# Designing a nanobody against a bacterial RimP-family protein

The target is the ribosome maturation factor RimP C-terminal domain-containing protein, from Bacteria.

Target sequence: MAAIGTGRGPAPQEIKSFVGRKVRLELSPGSPLGDSLVGTLVGTIDAADGLVAVLEPEGRPGARVSCHYHYIRAIRPL

Starting nanobody, the first parent sequence: QVQLVESGGGSVQAGGSLRLSCAASGKITSVWTVGWFRQAPGKEREGVAALRLGDGSTYYADSVKGRFTVSLDNAKNTVYLQMNSLKPEDTALYYCAANQFVGPLILNEEIFFYWGQGTQVTVSA

Computed backbone of the complex, before any changes:
Amino acid sequence: MAAIGTGRGPAPQEIKSFVGRKVRLELSPGSPLGDSLVGTLVGTIDAADGLVAVLEPEGRPGARVSCHYHYIRAIRPL
Amino acid sequence: QVQLVESGGGSVQAGGSLRLSCAASGKITSVWTVGWFRQAPGKEREGVAALRLGDGSTYYADSVKGRFTVSLDNAKNTVYLQMNSLKPEDTALYYCAANQFVGPLILNEEIFFYWGQGTQVTVSA
């Protein structure tokens, strides 16, 4: 079953405040990326249906993963 | 890193069928989403179809629903776009695109970071 976004995580403004920083994201249950993701928040996209966070995963230089903010339960700096 | 190569384009008369292929040269796993986009002369590029590899979910633009089908051949690491009942309005350069995306399955090209070079589809009246 795919992850289900609930929209109960951090607000878009809070997520944007972490751009440029290494973070730990806690993800919605059932996420294909697992329960959490560590990486650098390299940017955000203001999509029509809400904010999309763009990350470079730890240990994978040049790789990109994106996550709609409704699928992010929590964000913490590392 | 993922590289994508489209093939299968060509010319066909209205009402005909074509199958496009998007072969990936890197690892594409259950976390990937593959989308098909098209650009007709003088128009903006638009989303056509998407497939989420992990659960097989699909999304189609209203203009192609019922006529186009996206599918995966996991053994060949290839995503297909079967295009049936083709119309002259389907004439375009078709691109496949991919990304690791967690979110609603939608045709937003901004979330796709890996793109093929395109394959031309021409539908004659």
């Amino acid at each position: 079953m795919a992850a289900i976004g609930t929209g109960r995580g951090p607000a878009p403004q809070e997520i944007k405040s972490f751009v440029g920083r290494k973070v730990r994201l806690e993800l919605s249950p059932g996420s294909p990326l697992g329960d959490s993701l560590v990486g650098t928040l390299v940017g955000t996209i203001d999509a029509a249906d809400g904010l999309v966070a763009v990350l470079e995963p730890e240990g994978r230089p040049g790789a990109r993963v994106s996550c709609h903010y409704h699928y992010i339960r929590a964000i913490r700096p590392l | 890193q993922v590289q994508l190569v489209e093939s299968g384009g060509g010319s066909v008369q209205a009402g005909g069928s074509l199958r496009l292929s998007c072969a990936a040269s890197g690892k594409i796993t259950s976390v990937w989403t593959v989308g098909w986009f098209r650009q007709a002369p003088g128009k903006e590029r638009e989303g056509v179809a998407a497939l989420r590899l992990g659960d097989g979910s699909t999304y189609y633009a209203d203009s192609v629903k019922g006529r186009f089908t996206v599918s995966l051949d996991n053994a060949k690491n290839t995503v297909y776009l079967q295009m049936n009942s083709l119309k002259p309005e389907d004439t375009a350069l078709y691109y496949c695109a991919a990304n690791q995306f967690v979110g609603p399955l939608i045709l937003n090209e901004e979330i796709f970071f890996y793109w093929g070079q395109g394959t031309q589809v021409t539908v004659s009246a």

Residues are numbered sequentially along each chain as shown. Every structure and every outcome here is computed, resting on a structure prediction model's assessment of the interface, and no experiment has confirmed any of it.

## Candidate 1: Q to E at position 100

Is it correct to say that the variant with Q to E at position 100 outperforms the parent sequence in binding the target?

Result: Correct; it is predicted to outperform the parent. Binder residue Q100 sits in CDR3, where it packs against V65 of the target and forms a backbone-to-backbone hydrogen bond with target S66. E100 keeps both contacts and adds a salt bridge with target R60. The likely reason is charge: an acidic side chain now faces a basic one, where the neutral glutamine had no such partner. E100 is carried forward into the parent sequence.

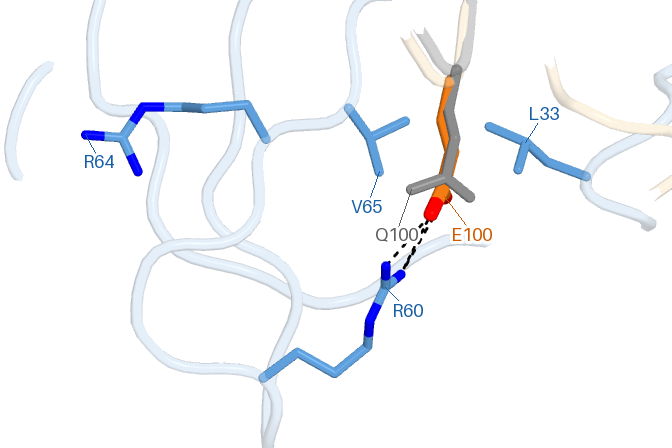
Close-up of Q to E at position 100, with the old side chain in gray, the new one in orange and target residues L33, R60, R64 and V65 in blue. In every panel, a dashed line is a polar contact in that particular model; some don't hold up in repeat predictions, and the text doesn't count them.

## Candidate 2: V to F at position 102 and P to I at position 104

Would ordering V to F at position 102 together with P to I at position 104 give a better binder than the parent sequence?

Result: No, the prediction is a worse binder. In the parent, V102 of CDR3 nestles against target residues P32, L33, C67 and Y71, and its backbone hydrogen-bonds with the backbones of S66 and H68. Nearby, P104 packs against H68 and Y71. With both edits in place, neither new side chain can be placed with confidence. Phenylalanine is much bulkier than valine and may be too large here, but the edits came as a pair, so the loss cannot be assigned to either. The parent keeps V102 and P104.

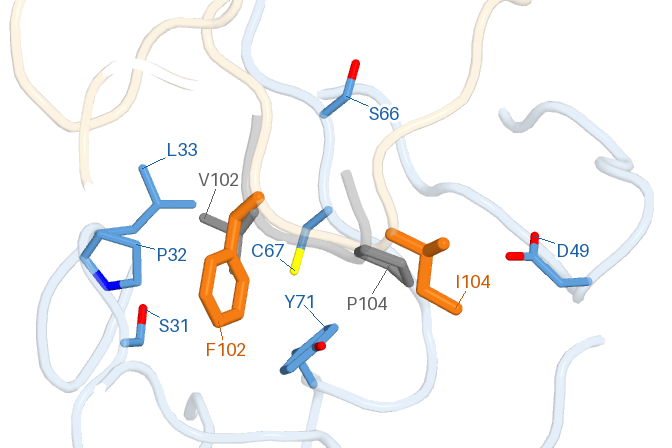
Close-up of V to F at position 102 and P to I at position 104, with target residues S31, P32, L33, D49, S66, C67 and Y71.

## Candidate 3: I to L at position 111 and F to Y at position 113

Where does the variant with I to L at position 111 and F to Y at position 113 land relative to the parent sequence?

Result: On par, by prediction. Both residues lie in CDR3. I111 only grazes target I45 and S66, while L111 packs against I45 and V52. F113 rests on target V54 and R64; Y113 keeps those contacts, adds S66 and forms a hydrogen bond to it. Elsewhere, binder N99 loses its own hydrogen bond to S66. That loss may offset the gains, though the contacts do not settle it. The parent is unchanged, with I111 and F113.

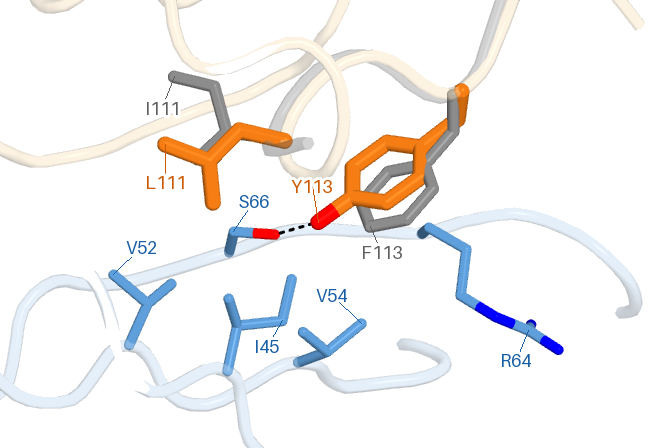
Close-up of I to L at position 111 and F to Y at position 113, with target residues I45, V52, V54, R64 and S66.

## Candidate 4: I to S at position 111

Pick the right word for the predicted binding of the variant with I to S at position 111: stronger or weaker?

Result: Weaker. I111 makes only light contact with target I45 and S66, and S111 does little more, brushing I45, V52 and S66. The count of neighbors therefore hides the difference. A plausible reason is polarity: serine is small and polar, and it offers less greasy surface to I45 and V52 than isoleucine does. I111 stays in the parent.

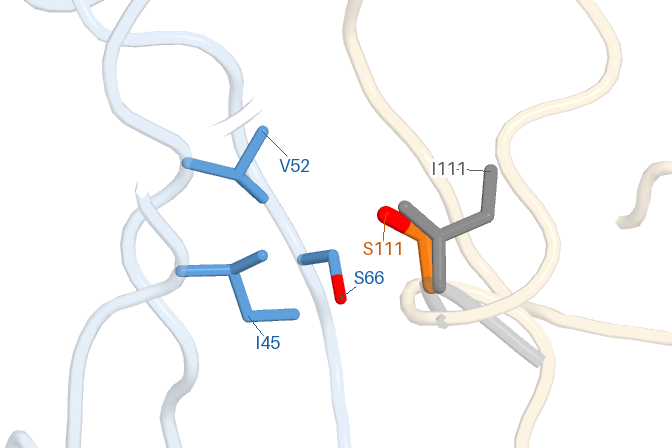
Close-up of I to S at position 111, with target residues I45, V52 and S66.

## Candidate 5: G to T at position 103 and F to L at position 113

Does combining G to T at position 103 with F to L at position 113 compromise recognition of the target?

Result: Yes, recognition is predicted to be severely compromised. G103, in CDR3, lightly touches target H68 and Y71, while F113 packs against V54 and R64. After the edits, the model finds no dependable placement for T103 or L113. Leucine lacks phenylalanine's aromatic ring, which may matter beside V54 and R64, but threonine's added bulk could equally be at fault. The pair does not separate the two. The parent retains G103 and F113.

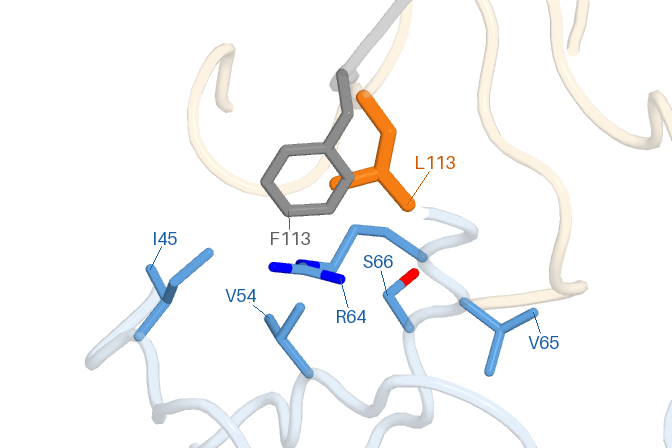
Close-up of F to L at position 113, with target residues I45, V54, R64, V65 and S66.

## Candidate 6: F to M at position 101 and V to I at position 102

Is it correct to say that the variant with F to M at position 101 and V to I at position 102 outperforms the parent sequence in binding the target?

Result: Correct; it is predicted to outperform the parent. F101 packs only against target S66, whereas M101 reaches V52, S66 and H68. I102 keeps V102's contacts with L33, C67 and Y71 and its backbone hydrogen bonds with S66 and H68, exchanging P32 for L27. Binder I111 also settles onto I45, while N99 loses its hydrogen bond to S66. The added nonpolar contact probably helps, but the two edits share the credit. M101 and I102 join E100 in the parent.

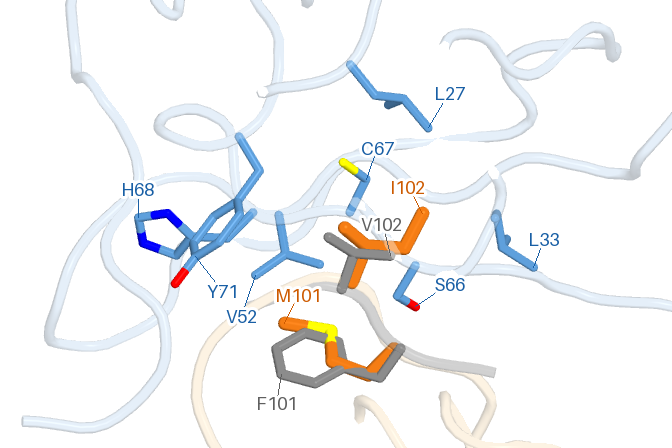
Close-up of F to M at position 101 and V to I at position 102, with target residues L27, L33, V52, S66, C67, H68 and Y71.

## Candidate 7: P to D at position 104

Would ordering P to D at position 104 give a better binder than the parent sequence?

Result: No, the prediction is a far worse binder. P104 packs against target H68 and Y71. D104 gives up that packing for a hydrogen bond to Y71. N99 regains a hydrogen bond to S66, but M101 loses its contacts with V52, S66 and H68. The probable cause is that a charged side chain replaces a nonpolar one, and two hydrogen bonds do not make up for the lost packing. P104 remains in the parent.

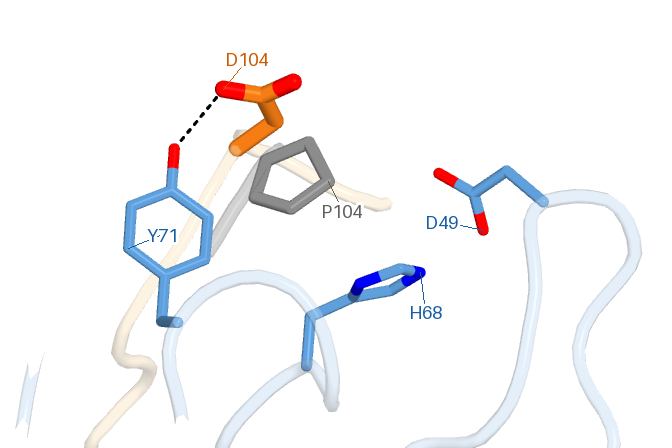
Close-up of P to D at position 104, with target residues D49, H68 and Y71.

## Candidate 8: I to V at position 102 and Y to L at position 114

Where does the variant with I to V at position 102 and Y to L at position 114 land relative to the parent sequence?

Result: Below it, by prediction. V102 loses I102's contact with target L27 but keeps L33, C67, Y71 and the backbone hydrogen bonds. Y114, also in CDR3, uses its side chain to hydrogen-bond to the backbone of target R64; L114 has no polar group to do so and makes no steady contact. M101 again loses V52, S66 and H68. New contacts appear from E100 to R64, I106 to V52 and N108 to I45, evidently without compensating. Which edit does more harm is unresolved. I102 and Y114 stay.

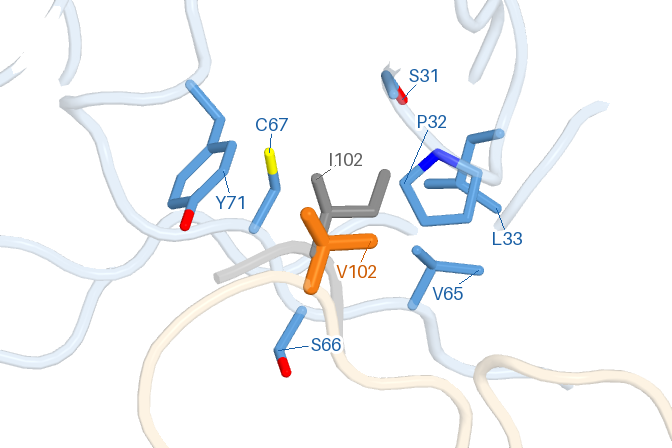
Close-up of I to V at position 102, with target residues S31, P32, L33, V65, S66, C67 and Y71.

## Candidate 9: N to D at position 108

Pick the right word for the predicted binding of the variant with N to D at position 108: stronger or weaker?

Result: Neither; about equal. N108, in CDR3, has no steady contact with the target. The side chain of D108 hydrogen-bonds to the backbone of target A48, and binder I106 now packs against D49. These look like gains, yet the prediction does not improve, and the contacts do not say why. The parent keeps N108.

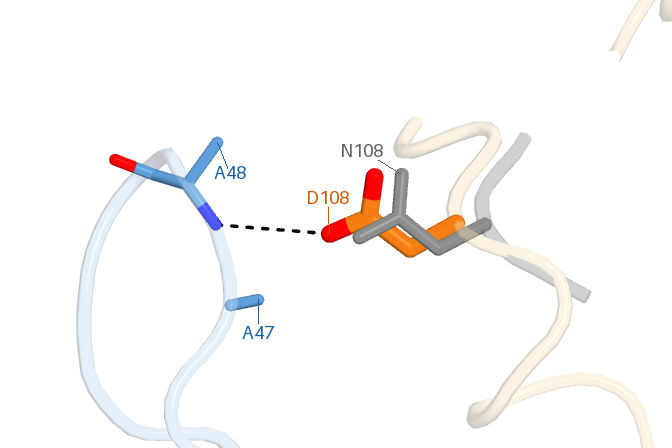
Close-up of N to D at position 108, with target residues A47 and A48.

## Candidate 10: I to L at position 111

Does I to L at position 111, now made alone, compromise recognition of the target?

Result: No, recognition is predicted to improve. I111 packs against target I45, and L111 holds that contact while adding V52. Both side chains are nonpolar and equal in size, so the benefit seems to come from leucine's different shape, which lets it touch both residues. L111 enters the parent alongside E100, M101 and I102.

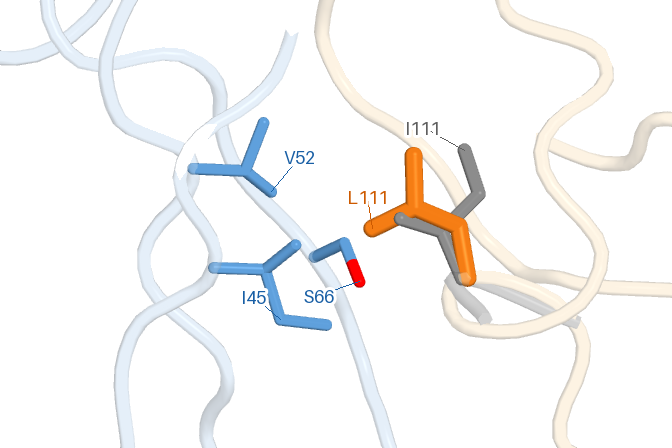
Close-up of I to L at position 111, with target residues I45, V52 and S66.

## Candidate 11: F to D at position 113

Is it correct to say that the variant with F to D at position 113 outperforms the parent sequence in binding the target?

Result: Incorrect; it is predicted to underperform by a wide margin. F113 packs against target V54 and R64, and D113 cannot be placed reliably at all. Aspartate could in principle attract the basic R64, but it is small and charged, and that probably cannot replace a large aromatic surface against V54. F113 stays in the parent.

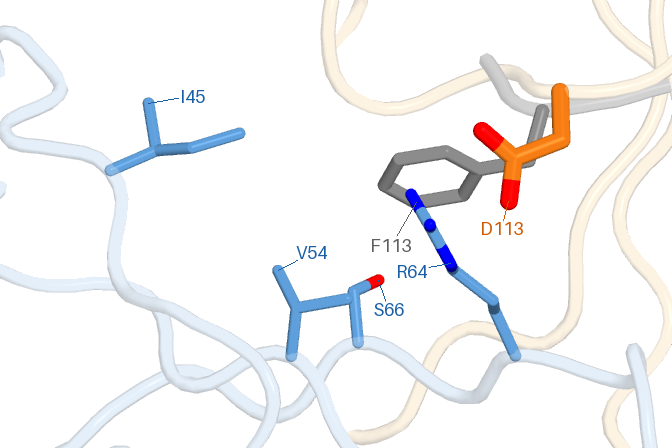
Close-up of F to D at position 113, with target residues I45, V54, R64 and S66.

## Candidate 12: S to A at position 30 and L to I at position 105

Would ordering S to A at position 30 together with L to I at position 105 give a better binder than the parent sequence?

Result: Yes, the prediction is a better binder. The contacts do not explain it. S30, in CDR1, just touches target P32, and A30 makes no steady contact. Position 105, in CDR3, has none before or after. Y114 even loses its hydrogen bond to the backbone of R64. The gain belongs to the pair, with its cause open. A30 and I105 are carried forward.

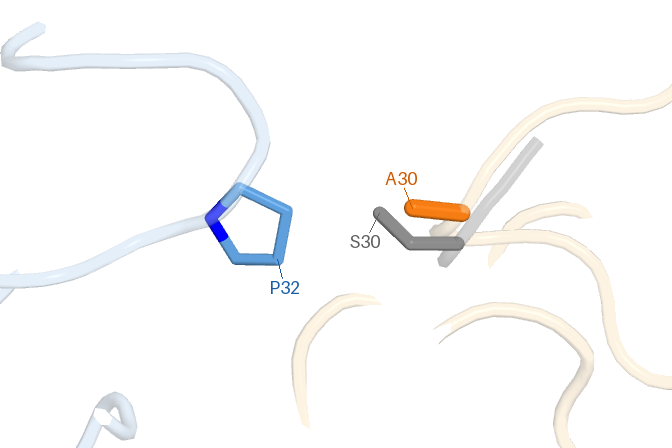
Close-up of S to A at position 30, with target residue P32.

## Candidate 13: E to R at position 110

Where does the variant with E to R at position 110 land relative to the parent sequence?

Result: On par, by prediction. E110, in CDR3, packs against target I45, while R110 only skims it. Reversing the charge changes little, which suggests that charge is not important at this position. The parent keeps E110.

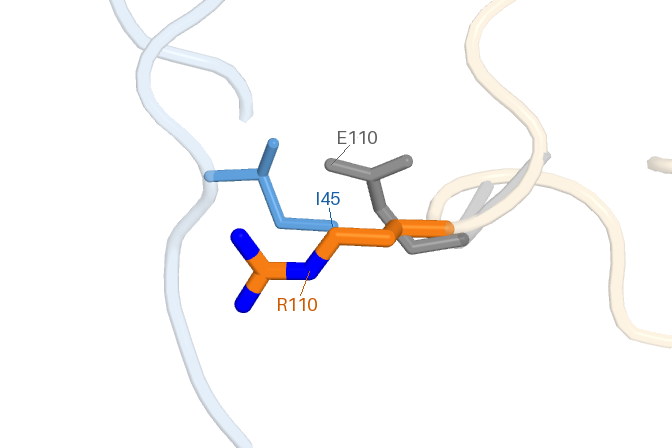
Close-up of E to R at position 110, with target residue I45.

## Candidate 14: F to D at position 113, in the updated parent

Pick the right word for the predicted binding of the variant with F to D at position 113, now alongside A30 and I105: stronger or weaker?

Result: Weaker, and by a large margin. F113 still packs against target V54 and R64, and D113 again has no trustworthy placement. The repeat agrees with the earlier attempt: a small acidic side chain appears unable to do the work of an aromatic one here. F113 is retained.

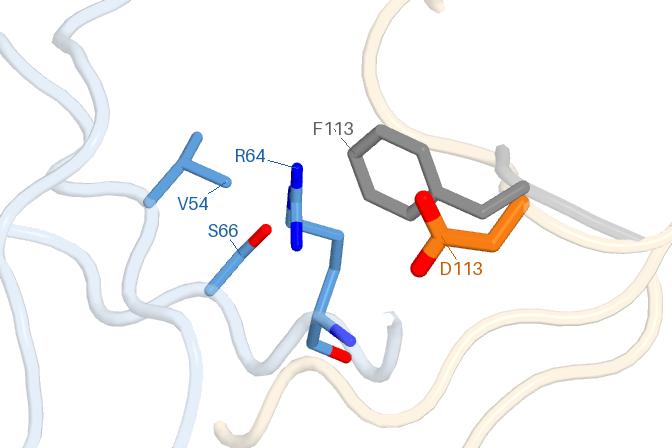
Close-up of F to D at position 113, with the variant laid onto the earlier design's pose and target residues V54, R64 and S66 drawn.

## Candidate 15: V to I at position 34

Does V to I at position 34 compromise recognition of the target?

Result: No, recognition is predicted to be unaffected. Position 34 is in CDR1 and has no steady contact with the target as either valine or isoleucine. A slightly larger nonpolar side chain away from the interface would be expected to matter little. The parent keeps V34.

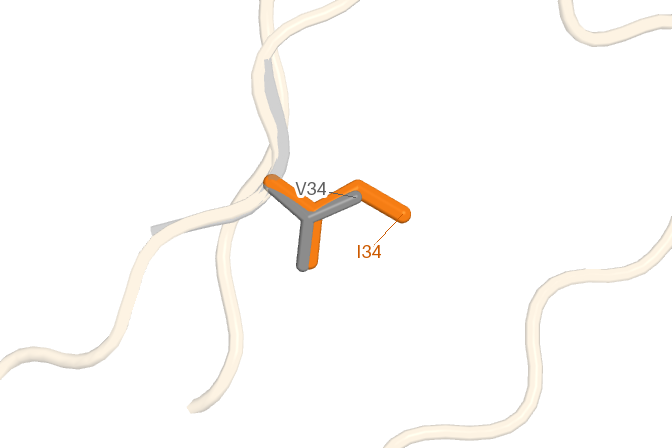
Close-up of V to I at position 34, with no target residue close enough to be drawn.

## Candidate 16: V to A at position 31 and F to Y at position 112

Is it correct to say that the variant with V to A at position 31 and F to Y at position 112 outperforms the parent sequence in binding the target?

Result: Incorrect; it is predicted to underperform. V31, in CDR1, packs against target P32 and L33, and A31 still does, though a smaller side chain offers less surface. Position 112, in CDR3, has no steady contact either way, and M101 loses its contact with H68. Alanine's size may contribute, but the edits were not tested apart. V31 and F112 stay.

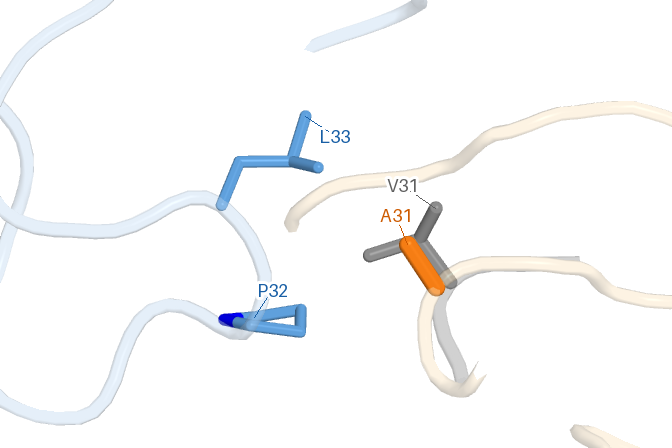
Close-up of V to A at position 31, with target residues P32 and L33.

## The best design

The overall best is the parent sequence as it stood after candidate 12, carrying A30, E100, M101, I102, I105 and L111. It is predicted to be far better than the starting nanobody.

Final sequence: QVQLVESGGGSVQAGGSLRLSCAASGKITAVWTVGWFRQAPGKEREGVAALRLGDGSTYYADSVKGRFTVSLDNAKNTVYLQMNSLKPEDTALYYCAANEMIGPIILNEELFFYWGQGTQVTVSA

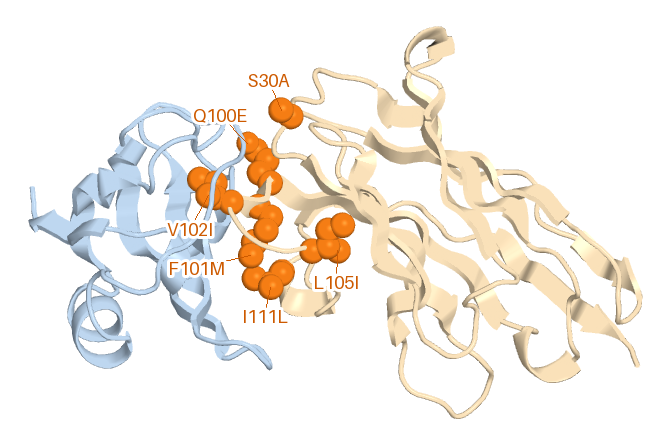
The whole final complex, with the target in pale blue, the binder in pale orange and the side chains that differ from the start shown as orange spheres.

## What this target wants from a binder

The predictions favor a mostly nonpolar CDR3 surface with one well-placed charge. At position 100, an acidic side chain suits target R60. At 102, isoleucine fits among L27, L33, C67 and Y71; valine and phenylalanine there both came in weaker pairs, so the case against them is suggestive only. Methionine at 101 arrived together with I102, and its own share is unknown.

Position 111 favors leucine, which reaches I45 and V52, over isoleucine, with serine weaker still. Position 113 calls for an aromatic side chain against V54 and R64: tyrosine held level when paired with L111, aspartate failed badly twice, and leucine did so in a pair. At 104, proline is worth keeping beside H68. Aspartate there is predicted to be very costly, while isoleucine was tried only alongside F102.

In CDR1, V31 covers P32 and L33, and trimming it is best avoided, though that evidence also comes from a pair. Positions 34, 108 and 110 tolerated the single edits tried. The main things to avoid are acidic side chains at 104 and 113, and the assumption that a new hydrogen bond will repay lost nonpolar packing.